# Fitting a helical minibinder to a bacterial LytTR domain

A protein surface rich in arginines and small polar side chains poses a chemical problem. Its groups are already well served by water, so a binder must repay each one it buries with a suitably placed partner. The site on this target, a bacterial HTH LytTR-type domain-containing protein, was such a surface. Every structure and outcome described here was predicted by computer, and none was measured in an experiment.

Target sequence: MKVGINIDRSVEEVEVLITAQEQSRTVNALYEHIVEFDKKSLETLTAYRDDIAKIVNVTDVFRIYMGNQKVYIQTHQGEYAIRYRLYELEAALDKKQFLRISNSEIINVKKIRDIDLSLIGRICIRFEDNTQTYVSRRYIPKIKKSLGI

Starting 73-residue binder: QFLDYNIDDPQDLYNAALQLAGQFRRERGPERLSAVDALEDAVDEVEDQAEAGGPPARRAFREFRALYERLVQ

Structure prediction before any mutation:
Amino acid sequence: MKVGINIDRSVEEVEVLITAQEQSRTVNALYEHIVEFDKKSLETLTAYRDDIAKIVNVTDVFRIYMGNQKVYIQTHQGEYAIRYRLYELEAALDKKQFLRISNSEIINVKKIRDIDLSLIGRICIRFEDNTQTYVSRRYIPKIKKSLGI
Amino acid sequence: QFLDYNIDDPQDLYNAALQLAGQFRRERGPERLSAVDALEDAVDEVEDQAEAGGPPARRAFREFRALYERLVQ
């Protein structure tokens, strides 16, 4: 496979052209990887408190969790409700920053202060705001791999 | 709880179990890690039965609810 870069200042965005003799499985796989790379992760959430809607940057979110018949986010400004399901957010958020740690919680790894492994068979995640949570048992292997622990 | 437990759709049964277990985990989790594990196992069973085509999901949800009610006492 030959790969090259052509700089053309007249283009408005990056263009990718796959040139091949036929549309093989390899060409299709490459096409799908490029499309996946170009997908944009969700960058903001509409969050609700006291009947007021606020646009929250996902980078400000510590935790996303289910409870009290709603989905909530935790931020420095406190807790807000959101109108997303966890599985939708797991698919839409950047997987390098957001990890599902239970059936009911997603965390932002950029907001972890430290990880306490002292309790055998548990992983305690401590956040910058001194709150904490625990990784659910069935998620521990995935989280260990994702965090290198 | 406000939830209508006469839900017929297996996916809605799973979502109801998720919400109740998530609430328990948030309110009681740090003090009751083994209880959270048991509830999450029961949620997984509701999910498995819902994916398998429905009728057993109602039985799995009743078992989940019985466990949940014991743990919140």

The binder's first helix lay against the target around Tyr65, Met66 and Glu105, while its second faced the target's Asn103, Arg122, Arg137 and Arg138. Each design was made from, and compared with, the best one so far, called the parent sequence.

## 1. D41E and D44Q

Our model suggested that D41E with D44Q severely hindered recognition of the target. In the binder's second helix, Asp41 had formed a salt bridge with target Arg137, while Asp44 had paired with target Arg138 and hydrogen-bonded to Asn103. The variant could not be placed reliably, so the effects of added length and lost charge remained unresolved.

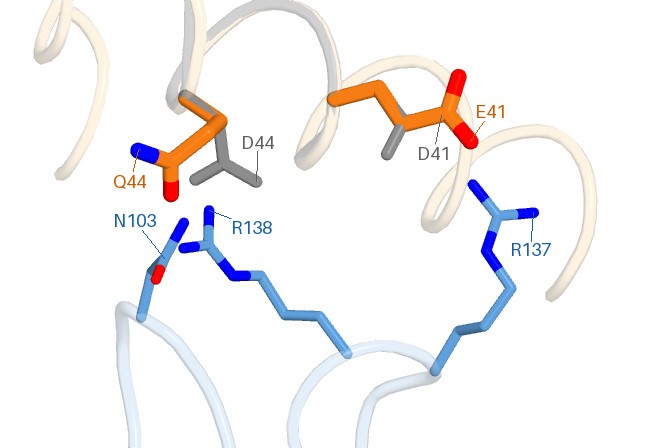
D41E and D44Q laid onto the parent pose, with old side chains gray, new ones orange, and target Asn103, Arg137 and Arg138 blue. In every panel, a dashed line is a polar contact in that particular model; the text follows the consensus of the predictions, so the two can differ.

## 2. Q23N and R25Y

In silico, Q23N with R25Y was expected to lower affinity sharply. In the first helix, Gln23 had hydrogen-bonded to the backbone of target Asn68, and Arg25 had bonded with target Glu105, Thr133 and the Tyr134 backbone. No dependable complex emerged. Tyrosine cannot reproduce arginine's salt bridge, and asparagine has less reach than glutamine, so either replacement could have been responsible.

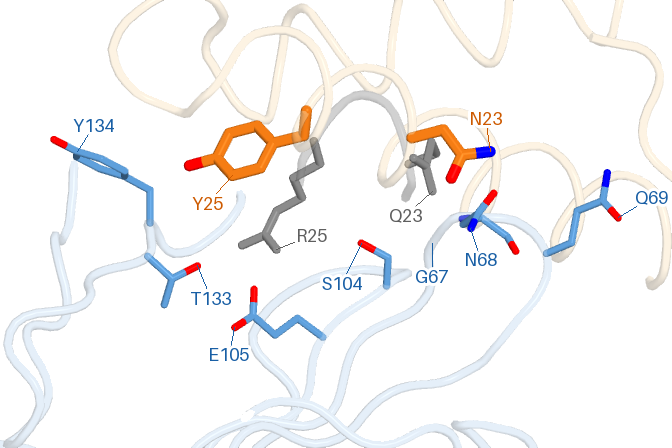
Q23N and R25Y laid onto the parent pose near target Asn68, Glu105, Thr133 and Tyr134.

## 3. Q19N

The Q19N variant's predicted grip on the target was far looser than before. Gln19, in the first helix, had rested against target Met66 and Gln69. Asparagine kept the amide but removed a methylene, and the binder's position became uncertain. The starting interface may have been too marginal to absorb a small change in packing.

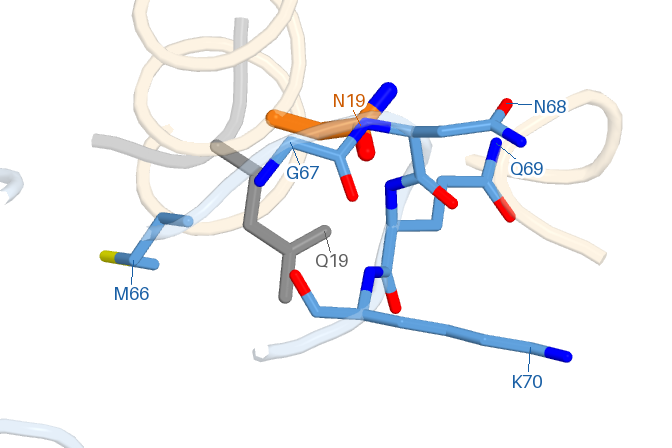
Q19N laid onto the parent pose beside target Met66 and Gln69.

## 4. D44T

For D44T, the prediction was greatly reduced binding. Threonine removed the charge with which binder Asp44 had paired with target Arg138, and no trustworthy arrangement was found. That salt bridge plausibly mattered in the starting design, which remained the parent sequence.

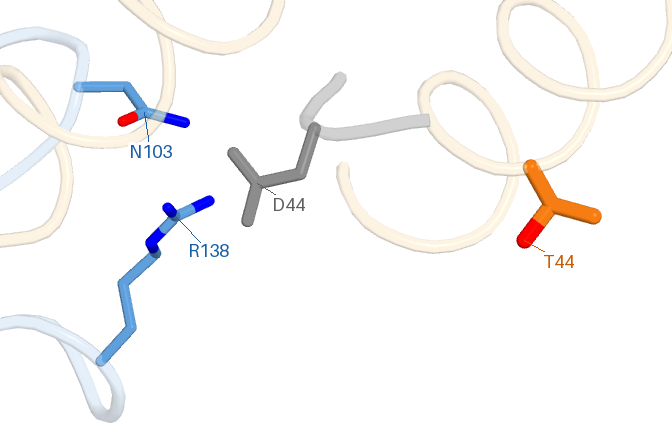
D44T laid onto the parent pose beside target Asn103 and Arg138.

## 5. N15D and R26Q

Our model suggested that N15D with R26Q, both in the first helix, enhanced recognition. Asn15 had only grazed target Arg85, whereas the similarly sized Asp15 formed a salt bridge with it. Gln26 gave up arginine's pairing with target Glu79, stayed against Tyr65, and hydrogen-bonded to target Arg63 and Glu105. An amide both donates and accepts hydrogen bonds, which may suit neighbours of opposite charge. Neither replacement could be credited alone, and both entered the parent sequence.

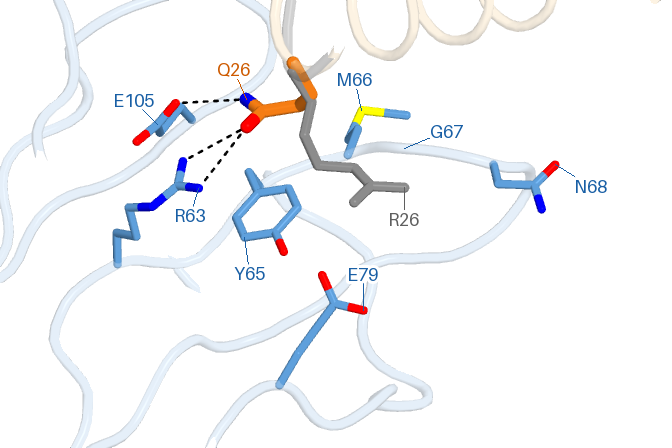
R26Q among target Arg63, Tyr65, Glu79 and Glu105.

## 6. L18H and Q26T

In silico, L18H with Q26T was expected to lower affinity. In the first helix, His18 kept leucine's packing against target Met66 and Asn103 and added a hydrogen bond to the Asn103 backbone. Thr26 traded the bonds to target Arg63 and Glu105 for one to the Met66 backbone. Binder Gln19 and Gln23 gained contact with target Gly67, while binder Leu3 left target Gln69. The new bonds may not have repaid the cost of taking a polar histidine out of water.

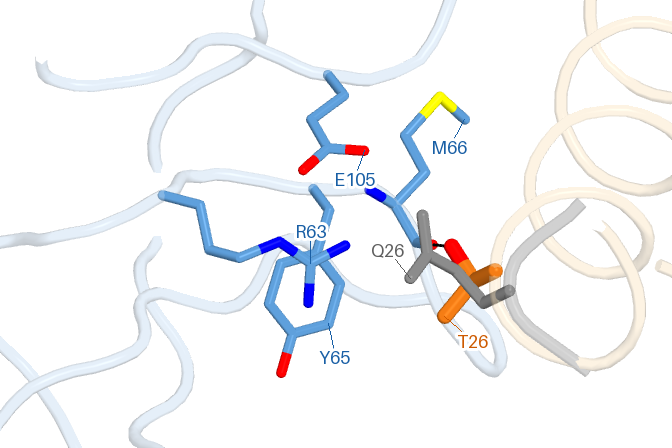
Q26T among target Arg63, Tyr65, Met66 and Glu105.

## 7. D41E and D44M

With D41E and D44M, the modelled grip was much looser than before. The binder's aspartates had paired with target Arg137 and Arg138, and their longer replacements gave no credible complex. Glu41 had also appeared in design 1, which cast suspicion on it, but position 44 had changed both times.

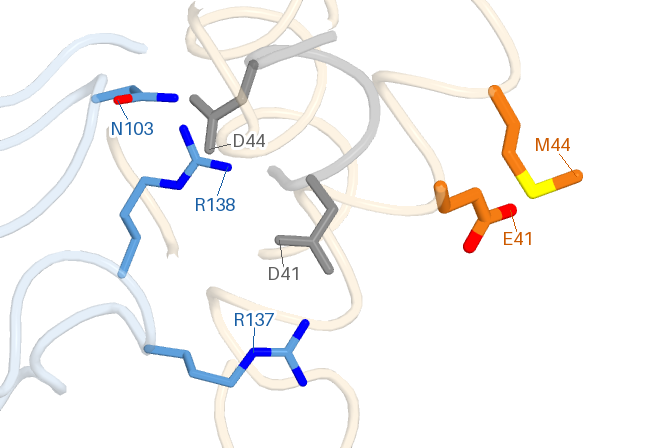
D41E and D44M laid onto the parent pose near target Asn103, Arg137 and Arg138.

## 8. R25L and L33V

The prediction for R25L with L33V was a large drop in binding. Leu25 touched target Ser104 but lost arginine's bonds to Glu105 and the Tyr134 backbone. In the second helix, Leu33 had leaned on target Arg122 and Tyr134, whereas the shorter Val33 scarcely reached Arg122. The binder shifted, bringing its Asp12 to target Arg85 and its Tyr14 to target Asn103, but these gains apparently did not offset the losses.

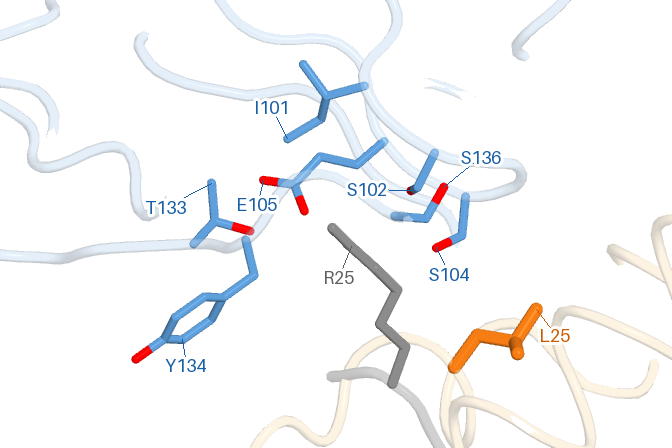
R25L near target Ser102, Ser104, Glu105 and Tyr134.

## 9. S34D and D44T

Our model suggested that S34D with D44T improved recognition, and both were carried forward. In the second helix, Ser34 had only brushed target Arg122, while Asp34 formed a salt bridge with it. Thr44 lost the salt bridge to target Arg138 but still lay against that residue and hydrogen-bonded to Asn103. Binder Asp37 gained a bond to the target's Arg137 backbone, and binder Leu18 and Glu40 gained packing.

D44T alone had been very damaging in design 4. Here, Asp34 or the replacements from design 5 may have supplied enough anchoring to make the charge at position 44 dispensable.

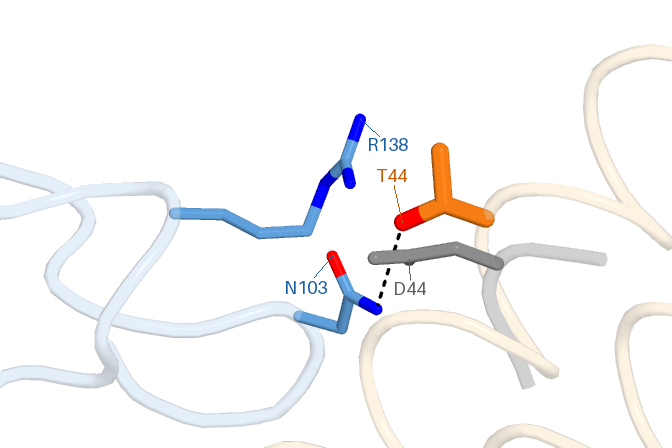
D44T beside target Asn103 and Arg138.

## 10. Q26I

In silico, Q26I was expected to leave affinity about the same. Ile26 stayed against target Tyr65 but could not hydrogen-bond to Arg63 or Glu105. Among other adjustments, binder Gln23 gained a bond to the target's Asn68 backbone. Glutamine's polar contacts at position 26 therefore seemed replaceable, although the parent sequence kept Gln26.

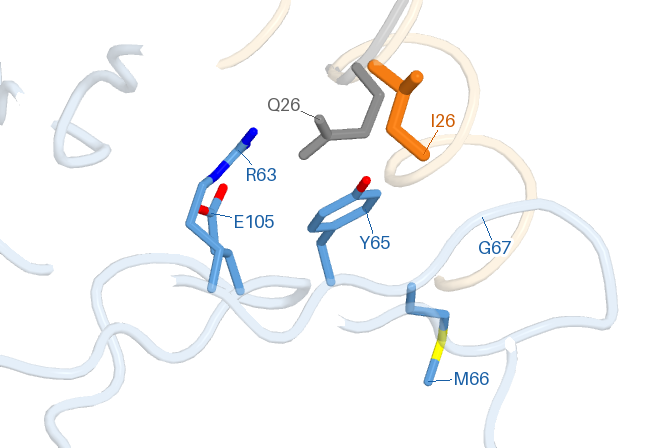
Q26I among target Arg63, Tyr65 and Glu105.

## 11. E40N and D41Y

The predicted grip of the E40N and D41Y variant was far looser than before. In the second helix, Glu40 had nestled against target Ser102 and hydrogen-bonded with Asn103, while Asp41 had bridged target Arg137 and Arg138. The variant had no well-defined placement, possibly because both replacements removed negative charge from a helix facing arginines.

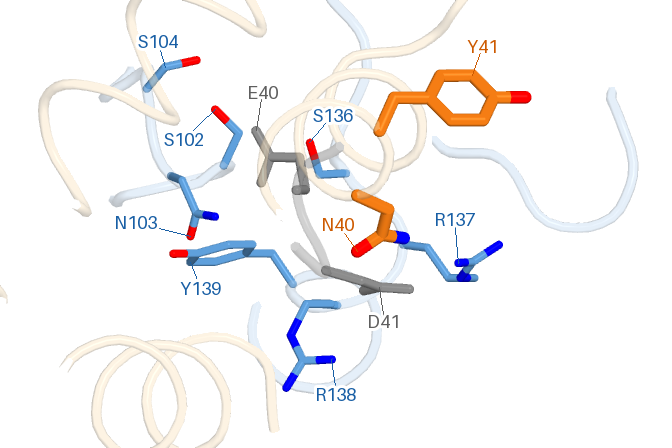
E40N and D41Y laid onto the parent pose near target Ser102, Asn103, Arg137 and Arg138.

## 12. D34N

For D34N, the computed verdict was much weaker binding. Binder Asp34 had paired with target Arg122, and with asparagine there the complex could not be modelled reliably. Because the two side chains are nearly the same shape, this comparison pointed to charge as the useful property.

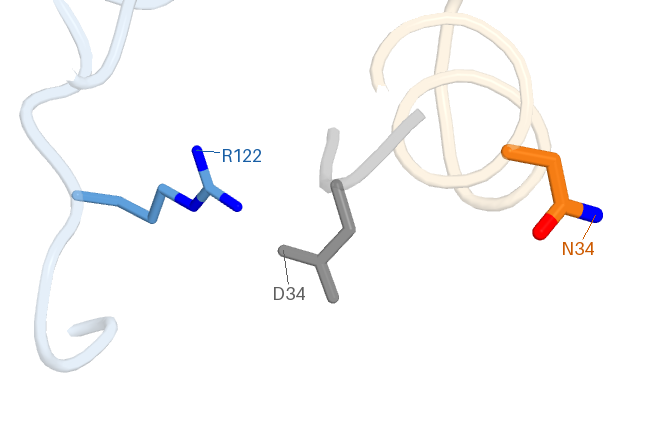
D34N laid onto the parent pose beside target Arg122.

## 13. Q26Y and E40Q

Our model suggested that Q26Y with E40Q strongly hindered recognition. A bulky ring replaced the binder amide that had linked target Arg63 and Glu105, and the binder acid beside target Asn103 became neutral. Crowding and charge loss were both plausible causes, but there was no reliable structure to distinguish them.

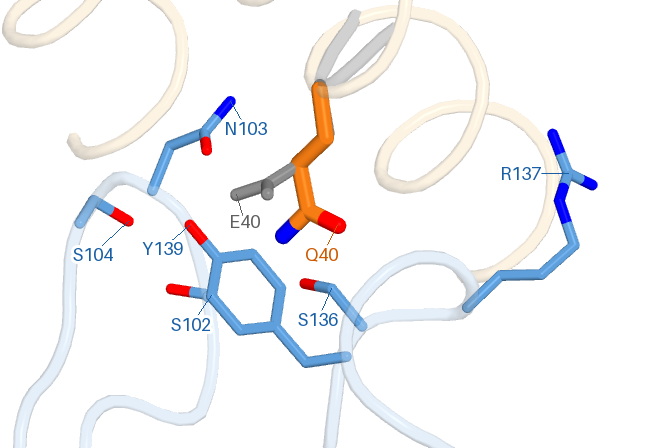
E40Q laid onto the parent pose near target Ser102, Asn103 and Ser136.

## 14. D37E and E40K

In silico, D37E with E40K was expected to lower affinity greatly. Asp37, in the second helix, had paired with target Arg122 and Arg137 and bonded to the Arg137 backbone. Glutamate may have overshot that geometry, while Lys40 brought positive charge toward an already positive surface. The model found no convincing fit.

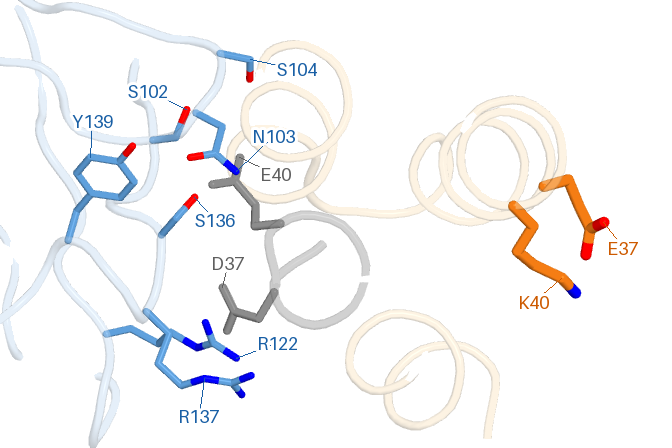
D37E and E40K laid onto the parent pose near target Asn103, Arg122 and Arg137.

## 15. D15N and T44D

With D15N and T44D, both returns to starting residues, the modelled grip was looser than before. Asp44 regained its salt bridge to target Arg138, but Asn15 lost the one to target Arg85. Binder Leu18 and Glu40 also shed contacts around target Ser102 to Ser104. An acid thus seemed more useful at position 15 than at 44, though neither replacement was isolated.

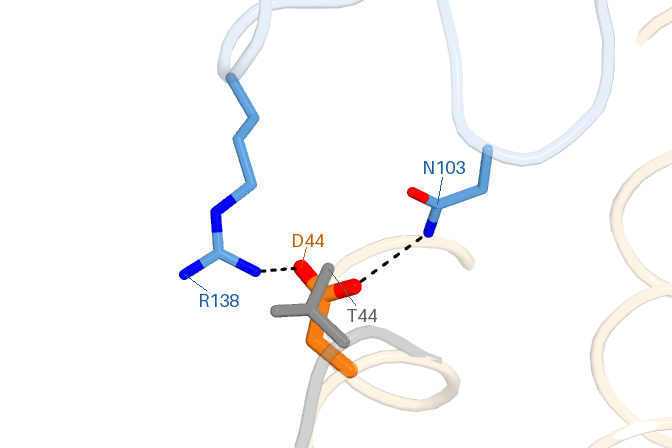
T44D beside target Asn103 and Arg138.

## 16. Q26F and D37K

The prediction for Q26F with D37K was a steep loss of binding. Lysine reversed the charge that binder Asp37 had offered target Arg122 and Arg137, and phenylalanine added bulk beside target Tyr65. Repulsion was a likely contributor, but the binder's placement was too uncertain to show it.

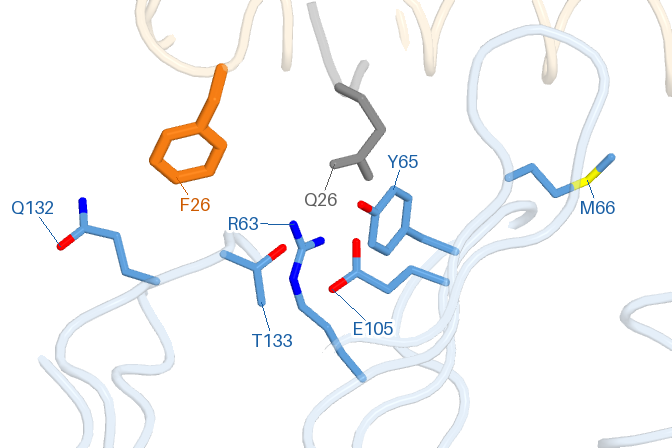
Q26F laid onto the parent pose near target Arg63, Tyr65 and Glu105.

## 17. D37I

Our model suggested that D37I alone badly hindered recognition. Isoleucine could supply neither the salt bridges to target Arg122 and Arg137 nor the backbone hydrogen bond, and no dependable complex was obtained. Together with designs 14 and 16, this suggested a need for a short acid at binder position 37.

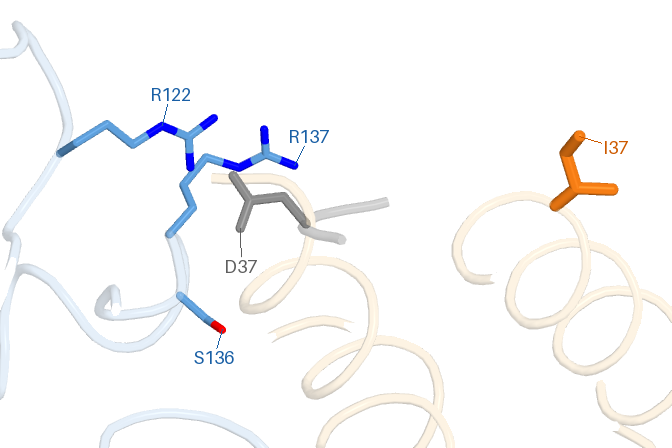
D37I laid onto the parent pose near target Arg122, Ser136 and Arg137.

## 18. E40D

In silico, E40D was expected to raise affinity, and it joined the parent sequence. Asp40 kept the backbone-mediated bonds with target Asn103, added a bond to that residue's side chain, and settled against target Ser136. Binder Arg25 lost some packing but gained a hydrogen bond to Ser136. Removing a methylene probably placed the same charge more snugly among these polar groups.

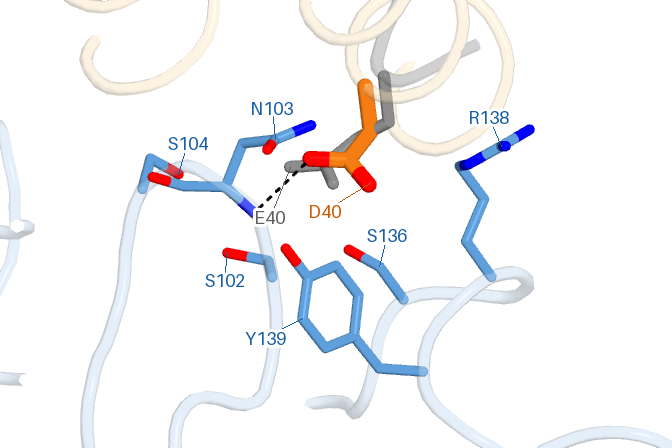
E40D among target Ser102, Asn103 and Ser136.

## 19. Q19N and E47N

With Q19N and E47N, the predicted grip was about as tight as before, and the parent sequence stood. Asn19 still lay against target Met66 and Gln69 and added a bond to the Gln69 backbone. Glu47, in the second helix, had only skimmed target Asn103, and Asn47 made no lasting contact. Q19N had been very costly in design 3, so the interface may have become more tolerant, although E47N could also have contributed.

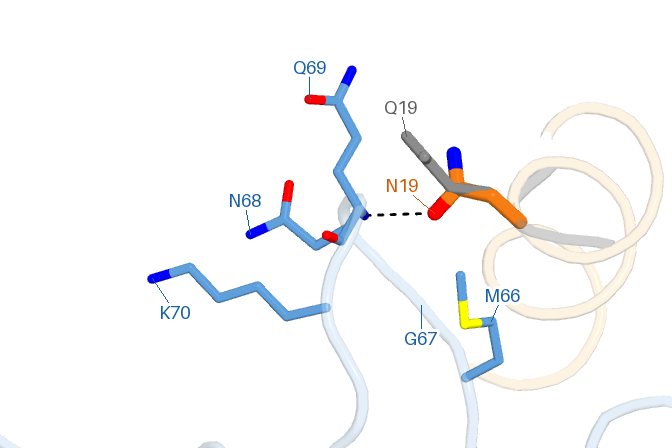
Q19N beside target Met66 and Gln69.

## The resulting binder

The best overall was design 18, carrying N15D, R26Q, S34D, E40D and D44T. It was predicted to bind far better than the starting design, and its interface was modelled with confidence.

Final sequence: QFLDYNIDDPQDLYDAALQLAGQFRQERGPERLDAVDALDDAVTEVEDQAEAGGPPARRAFREFRALYERLVQ

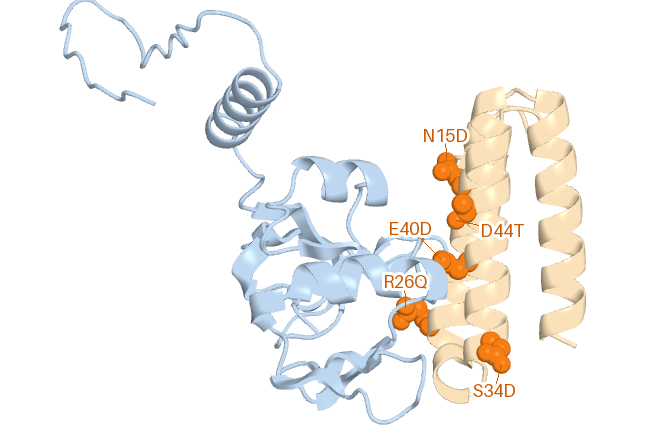
The whole final complex, with the target pale blue, the binder pale orange, and side chains that differ from the start as orange spheres.

## What this target wants from a binder

The predictions favored short acids along the binder's second helix: Asp34 facing target Arg122, Asp37 between target Arg122 and Arg137, and Asp40 against target Asn103 and Ser136. Single replacements supported each choice. Binder Asp41, facing target Arg137 and Arg138, and Asp15, facing target Arg85, also appeared favorable, though only paired replacements tested them.

The favored designs kept Arg25 for target Glu105 and its polar neighbours, with leucines at binder positions 18 and 33 for packing. Position 26 accepted glutamine or isoleucine against target Tyr65, while tolerance of binder Asn19 and Thr44 depended on the surrounding sequence. The predictions disfavored designs that neutralized or reversed the acids at 34, 37, 40 or 41, lengthened those at 37 or 41, or put aromatic rings at 25, 26 or 41, although most of those designs carried another replacement that may have shared the blame.